# Mutating an antibody Fv against a Tir chaperone family protein

The target is a Tir chaperone family protein from Chromobacterium.

Target sequence: MPPAAARGRLLFPHPKRKTMPTPFQHAVAELCQSLSLTPPEQMDDSLFTLQVGEHAVHLSEQPARQLLMFCCLSPQQAQADASPLRQNLFSDDPLKPVIGQSAHSQDWVLWNRQPLAHCDAAALQRQLERISDCADLYCNAPEPATPSFAPQALRQQHARLHC

Starting Fv, with heavy and light chains each numbered sequentially: VH: QVQLVQSGAEVKKPGASVKVSCKASGYTSIVPQYHWVRQAPGQGLEWMGYIRIFLGDIKYNEKFRGKATMTSDTSASTAYMELSSLRSDDTAVYYCARDDGERLYIDYWGQGTTVTVSS VL: DIVMTQSPSTLSASVGDRVTITCKASQDVSKWLAWYQQKPGKAPKLLISDATTLQSGVPSRFSGSGSGTEFTLTISSLQPDDFATYFCQQYDDYPYTFGQGTKLEIK

Structure prediction before any mutation:
């Protein structure tokens, strides 16, 4: 018969923290857990990257209290008949990605945004799926979309949690 | 290929300010961090902080908060660092450098800008 | 702040020698350690990332080893072009910090 206190919580050393995790970092940790991803040993304070199929999807808090997700597509990856104008038409899906292009790059940027205050793991997964599905639509190379840490980013900006 | 070109050398009197620029050219994504690193004469390297030009986030080494102000101009693909209230011990070479935003180690360096503060 | 301590501060060696430079971190930085070479009047050049990964275009006589708190840069057969100052740098946690440098001089 376990004592009620032992059954209600596990006993382990209390880590001494230098800083508390931000709401953004907490949201990323919950997303990683829901995707069965082990957090990386090191994490950037402000940008996290997940590999979903062929696409690196970046997560950031931009502006404050908003969760931005974005994915960059090179001109060689984009389909010739893709239409940013059709994509950017209004929609009743608030997570429908928007296509932009930076003034200094020919890369297309697919992005969406939602308030952090409403982001549980399911909300984050929906946001990620909208980005990855849109990226797949604009690329010719279909692959299984299993989120993972980006291969060339072994440090993994997203995988290290500072709790 | 990525190049970082910094503004030219500056000579300033104590109490003045100086603004150093770093123009990025070549293929660039919107995730790279642009770091500022100083090197006093005959000394080692000190990391001052970074800015992401396109996302706008900034992190300062707290040692330089208040001394350095980082800004950017996205239309010019240029990062700036302003040093205020210059003292003689601010004399140094100031480097801009970047990582690719994913691997977080610095892999490209500008040529450096020498700032000399003398009475 | 994580303090990075290099040894030796100055190293005299001859062409053909095998040299080692060590770098100690004041706390565990995993493998998040880079090595740079700097020649007078020039910007640093990245040699090794992630403690052991040799960068493209860097001669194979350079190698890195270590993890956690203790790291080593080795030059297996010193060449005239290798006389420079070498820095380690951790990028495990902010602020990023550099070792004080090791000046490698011709004997």
């Amino acid at each position: 018969m376990p004592p009620a206190a032992a059954r209600g919580r596990l006993l382990f050393p209390h880590p001494k923290r230098k800083t508390m995790p931000t709401p953004f970092q907490h949201a990323v940790a919950e997303l990683c857990q829901s995707l069965s991803l082990t957090p990386p040993e090191q994490m950037d304070d402000s940008l996290f990257t997940l590999q979903v199929g062929e696409h690196a999807v970046h997560l950031s808090e931009q502006p404050a209290r908003q969760l931005l997700m974005f994915c960059c597509l090179s001109p060689q990856q984009a389909q010739a008949d893709a239409s940013p104008l059709r994509q950017n038409l209004f929609s009743d899906d608030p997570l429908k990605p928007v296509i932009g292009q930076s003034a200094h790059s020919q890369d297309w940027v697919l992005w969406n945004r939602q308030p952090l205050a409403h982001c549980d793991a399911a909300a984050l997964q929906r946001q990620l799926e909208r980005i990855s599905d849109c990226a797949d639509l604009y690329c010719n190379a279909p692959e299984p979309a299993t989120p993972s840490f980006a291969p060339q980013a072994l440090r993994q900006q997203h995988a290290r949690l500072h709790c | 290929q990525v190049q970082l070109v910094q503004s030219g050398a500056e000579v300033k009197k104590p109490g003045a300010s100086v603004k150093v620029s770093c123009k990025a050219s070549g293929y660039t994504s919107i995730v790279p961090q642009y770091h500022w690193v100083r090197q006093a004469p005959g000394q080692g390297l000190e990391w001052m902080g970074y800015i992401r030009i396109f996302l706008g986030d900034i992190k300062y080494n707290e040692k330089f908060r208040g001394k350095a102000t980082m800004t950017s101009d996205t239309s010019a693909s240029t990062a700036y660092m302003e040093l205020s209230s210059l003292r003689s011990d601010d004399t140094a070479v100031y480097y801009c450098a970047r990582d690719d935003g994913e691997r977080l180690y610095i892999d490209y360096w500008g040529q450096g800008t020498t700032v000399t503060v003398s009475s | 702040d994580i303090v990075m301590t290099q040894s030796p501060s100055t190293l005299s060696a001859s062409v053909g020698d095998r040299v080692t430079i060590t770098c100690k971190a004041s706390q565990d930085v995993s493998k998040w350690l880079a090595w740079y070479q700097q020649k007078p009047g020039k910007a640093p050049k990245l040699l090794i990332s992630d403690a052991t990964t040799l960068q493209s275009g860097v001669p194979s006589r350079f190698s890195g080893s270590g993890s956690g708190t203790e790291f080593t840069l080795t030059i297996s057969s010193l060449q005239p072009d290798d006389f420079a100052t070498y820095f380690c740098q951790q990028y495990d946690d902010y602020p990023y910090t550099f070792g004080q440098g090791t000046k490698l001089e011709i004997k």

All structures and mutational effects here are computed predictions, not measurements.

## Heavy Y27→Q and light Y94→D

Heavy Y27, in CDR-H1, hydrogen-bonds to target D107, while light Y94, in CDR-L3, grazes target D44 and D45. The variant ranks lower than the start, which remains the working design. It cannot be placed reliably on the target. A lost hydrogen bond or repulsion between aspartates could be responsible.

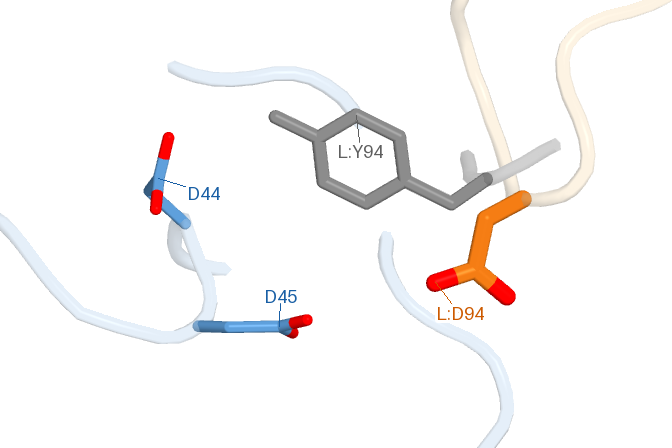
Light Y94→D beside target D44 and D45, with the old side chain gray, the new one orange and target residues blue. Each close-up shows one of several predicted models, with close polar atoms joined by dashes; some don't hold up in repeat predictions, and the text doesn't count them.

## Heavy F54→S

Heavy F54, in CDR-H2, rests against target H104. Serine is predicted to be damaging, and no dependable binding geometry emerges. A small polar side chain probably cannot replace the ring's packing surface.

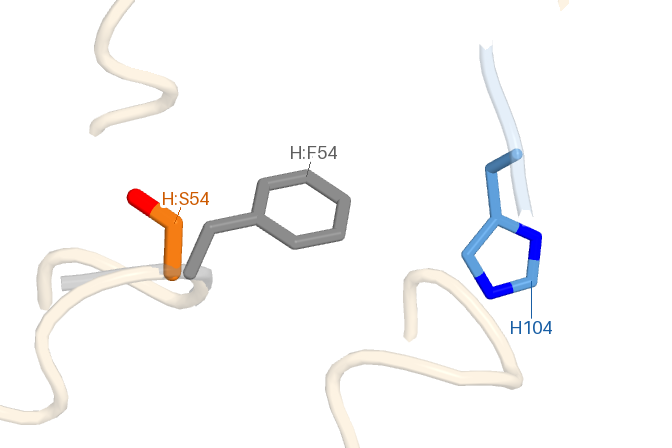
Heavy F54→S near target H104, overlaid on the earlier pose.

## Heavy E102→Y and R103→T

In CDR-H3, heavy E102 brushes target T49, H58, A153 and Q157, and heavy R103 has no consistent partner. The pair underperforms in silico. Its placement is uncertain, and the sparse original contacts do not explain the loss.

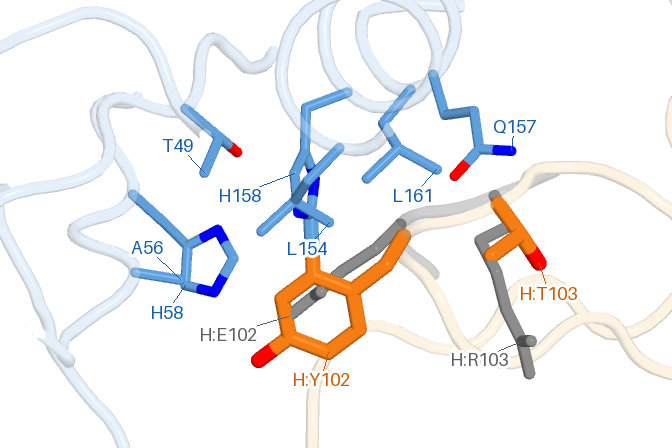
Heavy E102→Y and R103→T near target T49, H58 and Q157.

## Light Y91→D

Light Y91, in CDR-L3, hydrogen-bonds through its backbone to target Q42. Aspartate is predicted to be tolerated but is not adopted. The Fv shifts, and light D91 forms a salt bridge with target R155, perhaps offsetting hydrogen bonds lost to target Q42, D44 and H104.

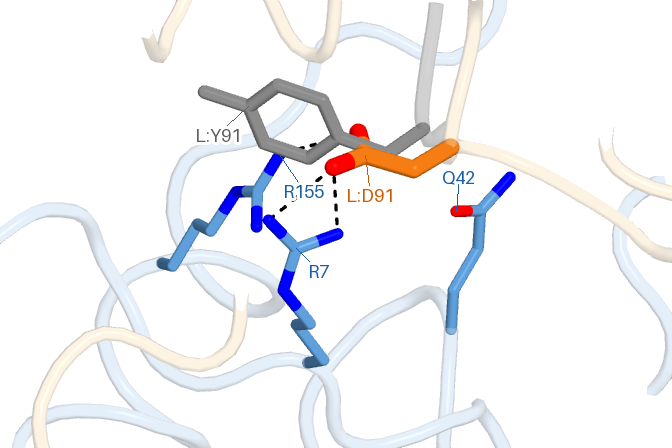
Light Y91→D with target R7, Q42 and R155.

## Heavy Y50→L and L104→F

Heavy Y50, in CDR-H2, hydrogen-bonds to target S46, and heavy L104, in CDR-H3, lies against target D44. This variant ranks lower and lacks a reliable pose. Either the missing hydroxyl or crowding by the new ring might contribute.

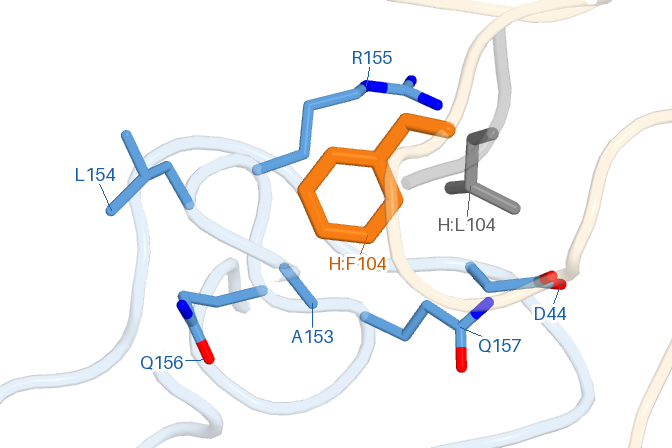
Heavy L104→F near target D44 and A153 through Q157, overlaid on the earlier pose.

## Heavy D57→L and light K31→L

Heavy D57, in CDR-H2, hydrogen-bonds to target S46, whereas light K31, in CDR-L1, makes no lasting contact. The variant ranks about level, leaving the working design unchanged. In a shifted pose, heavy L57 leans against target S46, so packing may substitute for the polar contact.

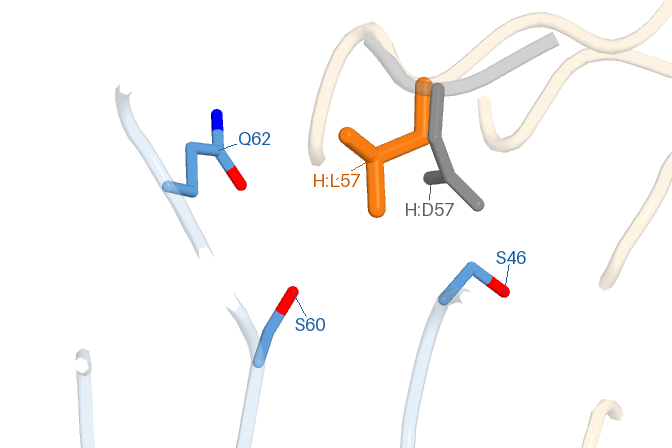
Heavy D57→L with target S46, S60 and Q62.

## Heavy V31→N and light D92→Y

Heavy V31, in CDR-H1, nestles against target L47, H58 and F70. The backbone of light D92, in CDR-L3, bonds to target Q42. The combination is predicted to be damaging, and its contacts are unresolved. An amide may suit that largely nonpolar patch poorly, though the tyrosine could also be at fault.

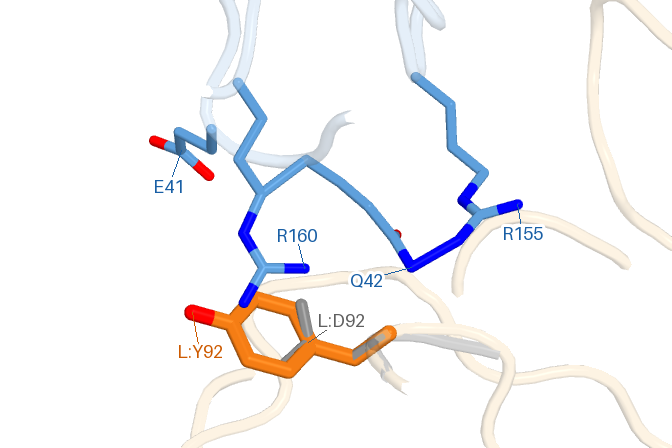
Light D92→Y near target E41, Q42, R155 and R160, overlaid on the earlier pose.

## Heavy I30→Y

Heavy I30, in CDR-H1, sits on the hydrophobic patch formed by target F70, C72 and V109. Tyrosine is predicted to be advantageous and enters the working design.

Heavy Y30 packs against target C72 and D107 and hydrogen-bonds to target S105 and D107. A ring tipped with a hydroxyl likely suits a nonpolar surface with a polar rim. The Fv also shifts, bringing light K31 into a salt bridge with target E41.

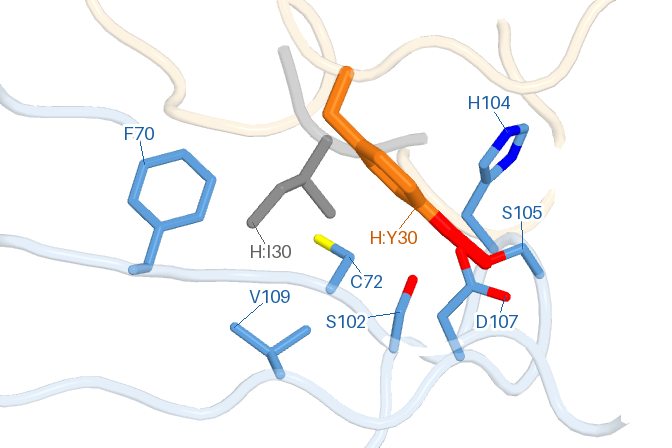
Heavy I30→Y with target F70, C72, S105, D107 and V109.

## Heavy L55→R and light Y91→N

Heavy L55, in CDR-H2, contacts target F70, and light Y91 now both packs against and bonds to target Q42. The variant ranks far lower and cannot be positioned with confidence. Placing a charge against target F70 is a plausible cause, since light position 91 accepts aspartate in the starting design, but the two effects are not separated.

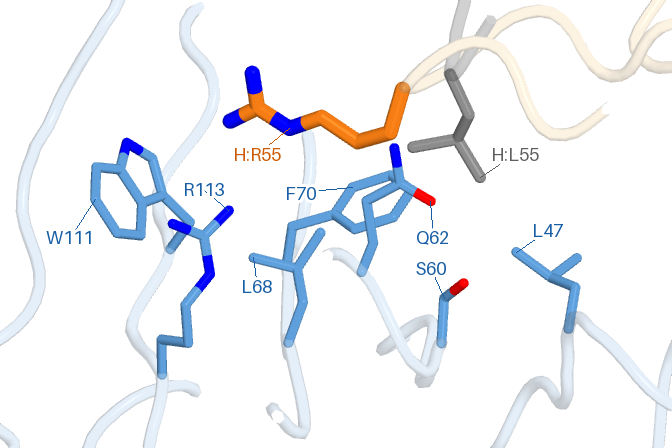
Heavy L55→R near target L47, Q62, L68, F70 and R113, overlaid on the earlier pose.

## Heavy F54→G and L104→N

Heavy F54 now lies against target F70, and heavy L104 against target Q42 and D44. These mutations are predicted to be severely damaging, leaving no trustworthy pose. Both remove nonpolar bulk, which probably costs packing, and glycine may also loosen CDR-H2.

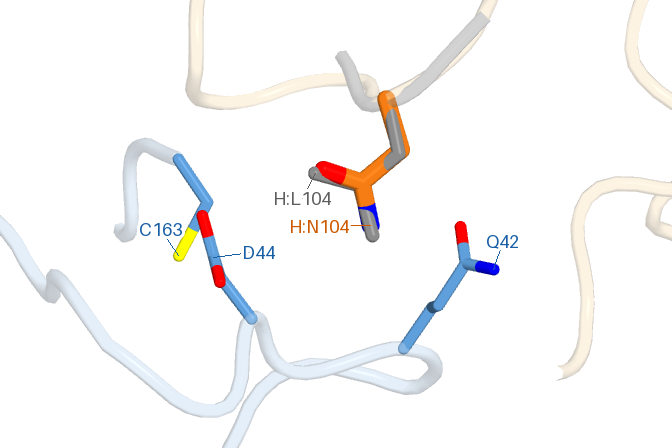
Heavy L104→N near target Q42, D44 and C163, overlaid on the earlier pose.

## Heavy V31→T and light S30→Y

Heavy V31 touches target L47 and H58, while light S30, in CDR-L1, has no regular partner. The variant outperforms the working design in silico and replaces it.

Threonine, branched like valine, preserves both contacts. Light Y30 only skims target E41, and the shifted pose loses a salt bridge from light D92 to target K18. These contacts do not readily explain the gain.

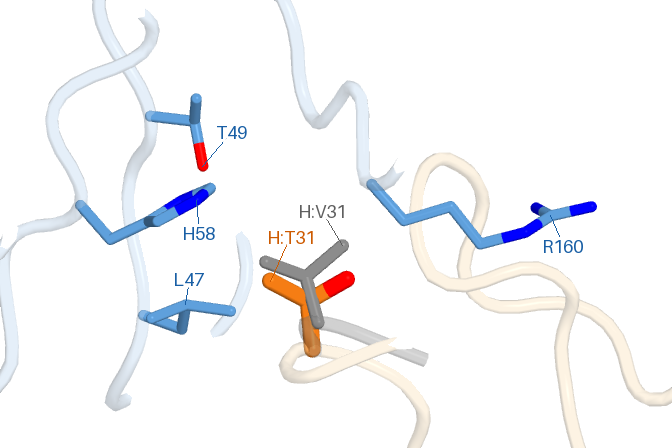
Heavy V31→T with target L47, T49, H58 and R160.

## Light W32→T and D93→W

Light W32, in CDR-L1, covers target E41 and Q42, while light D93, in CDR-L3, makes no persistent contact. The pair underperforms badly in silico, and its binding geometry is uncertain. Losing the broad indole surface is a likely cause, although the added tryptophan might also interfere.

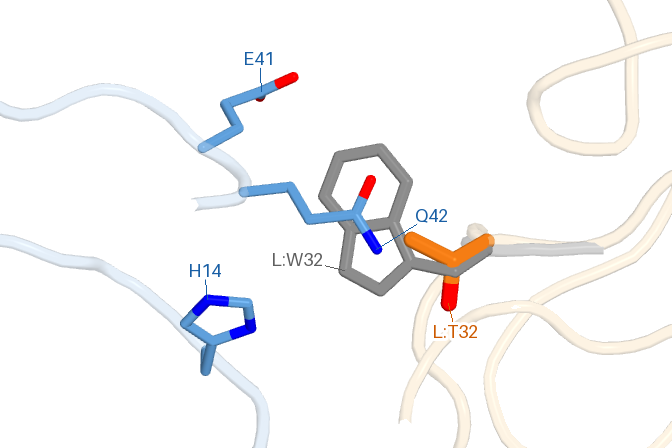
Light W32→T near target H14, E41 and Q42, overlaid on the earlier pose.

## Heavy D57→E and D107→A

Heavy D57 hydrogen-bonds to target S46, and heavy D107, in CDR-H3, has no stable contact with the target. The variant ranks higher, and both mutations join the working design. Heavy E57 keeps the same hydrogen bond and heavy A107 gains no partner, so the contacts leave the improvement unexplained.

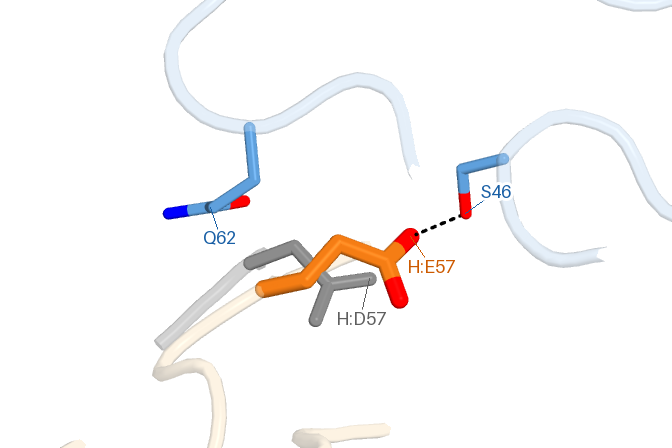
Heavy D57→E with target S46 and Q62.

## Heavy Y30→I and E102→L

Heavy Y30 now packs against target F70, C72 and D107 and bonds to target S105 and D107. Heavy E102 just reaches target A153 and Q157. The variant ranks far lower.

Heavy I30 still contacts target F70 and C72 but makes no hydrogen bonds, heavy L102 finds no partner, and heavy F54 slips off target F70. Losing the hydroxyl probably matters, consistent with heavy I30→Y alone, though the leucine may add to the cost.

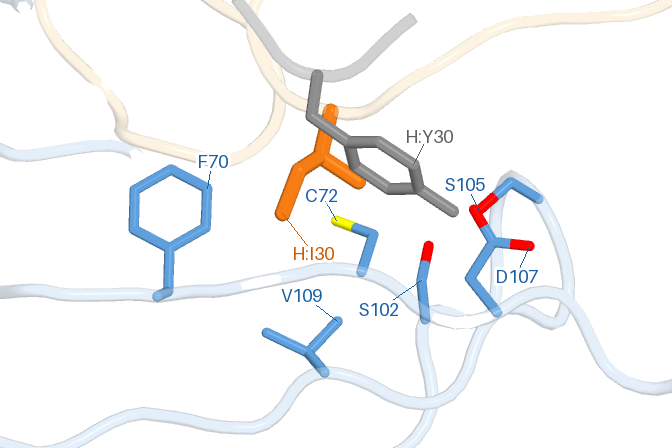
Heavy Y30→I with target F70, C72, S105 and D107.

## Heavy E57→D and R103→K

Heavy E57 bonds to target S46, and heavy R103 lightly touches target Q42 and Q156. The pair is predicted to be tolerated but is not carried forward. Aspartate retains the bond, while lysine makes no consistent contact. Either acid seems to serve, hinting that heavy D107→A contributes to the earlier gain, although no variant isolates it.

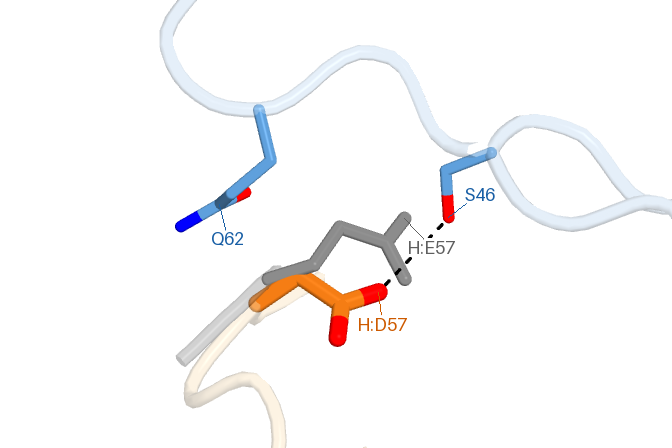
Heavy E57→D with target S46 and Q62.

## Heavy Y30→L and light W32→L

Heavy Y30 spans the target's F70 patch and its S105 and D107 rim, while light W32 lies across target E41 and Q42. The double leucine variant underperforms in silico. Heavy L30 packs against target F70 and C72 without hydrogen bonds, and light L32 reaches only target Q42. Hydrophobicity alone apparently cannot replace what the two aromatic residues supply together.

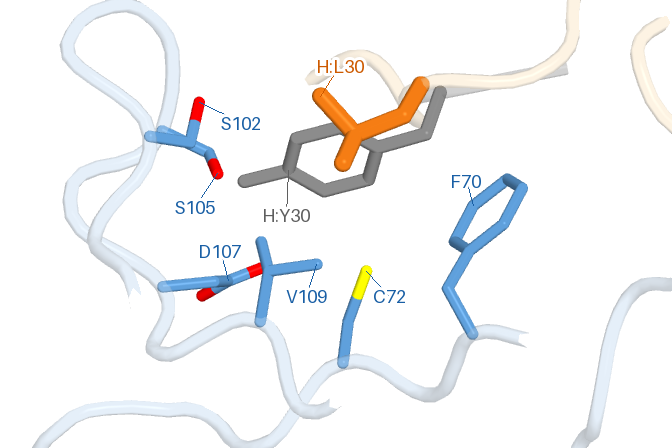
Heavy Y30→L with target F70, C72, S105 and D107.

## Heavy Y30→L and F54→N

Heavy Y30 bonds to target S105 and D107 and shares target F70 with heavy F54, which also touches target V109. The combination is predicted to be strongly damaging.

Heavy L30 contacts target F70, C72 and V109 but loses the hydrogen bonds, and heavy N54 merely grazes target S102 and H104. Heavy T31 also moves off target L47 and H58. Altering both residues probably unsettles the whole cluster.

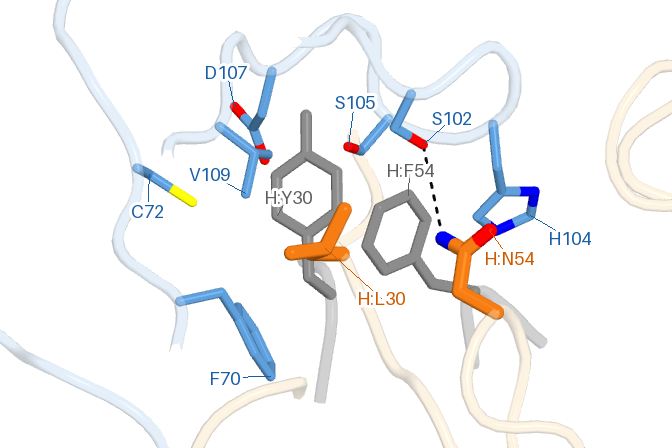
Heavy Y30→L and F54→N with target F70, C72, H104, S105, D107 and V109.

## What the target wants from a binder

The best design carries heavy I30→Y, V31→T, D57→E and D107→A, plus light S30→Y. It ranks far higher than the start, and its interface is predicted with moderate confidence.

Final sequence: VH: QVQLVQSGAEVKKPGASVKVSCKASGYTSYTPQYHWVRQAPGQGLEWMGYIRIFLGEIKYNEKFRGKATMTSDTSASTAYMELSSLRSDDTAVYYCARDDGERLYIAYWGQGTTVTVSS VL: DIVMTQSPSTLSASVGDRVTITCKASQDVYKWLAWYQQKPGKAPKLLISDATTLQSGVPSRFSGSGSGTEFTLTISSLQPDDFATYFCQQYDDYPYTFGQGTKLEIK

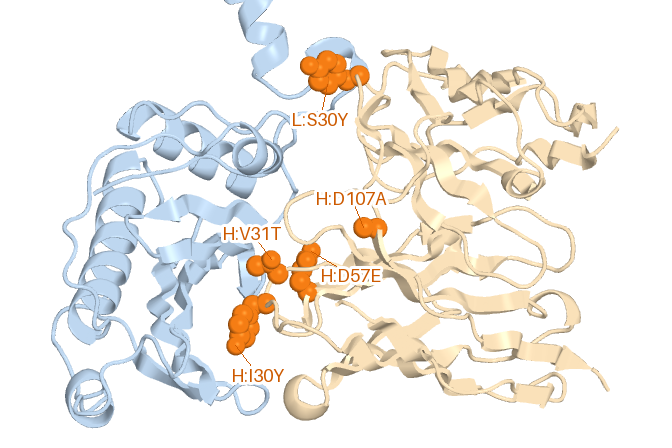
The final complex, with the target pale blue, the binder pale orange and side chains that differ from the start as orange spheres.

The predictions favor hydrophobic packing around target F70, supplied by heavy Y30, F54 and L55. Single mutations support two of these choices: tyrosine at heavy 30, which also bonds to target S105 and D107, and phenylalanine over serine at heavy 54. Nearby, a small branched residue at heavy 31 fits against target L47 and H58.

The target's acidic loop appears to favor positive charges and broad side chains. Heavy R52, heavy K59 and light K31 pair with target D44, D45 and E41 respectively, although the first two are never varied. Light W32, light Y91 and heavy L104 surround target Q42, and either acid at heavy 57 bonds to target S46. In the final model, light Y30 also bonds to target E41, while light D28 and D92 engage target H14 and R17.

The predictions disfavor aliphatic replacements for heavy Y30 and small or polar ones for heavy F54. They also argue against shrinking light W32 or putting arginine at heavy 55, though that evidence comes only from paired mutations.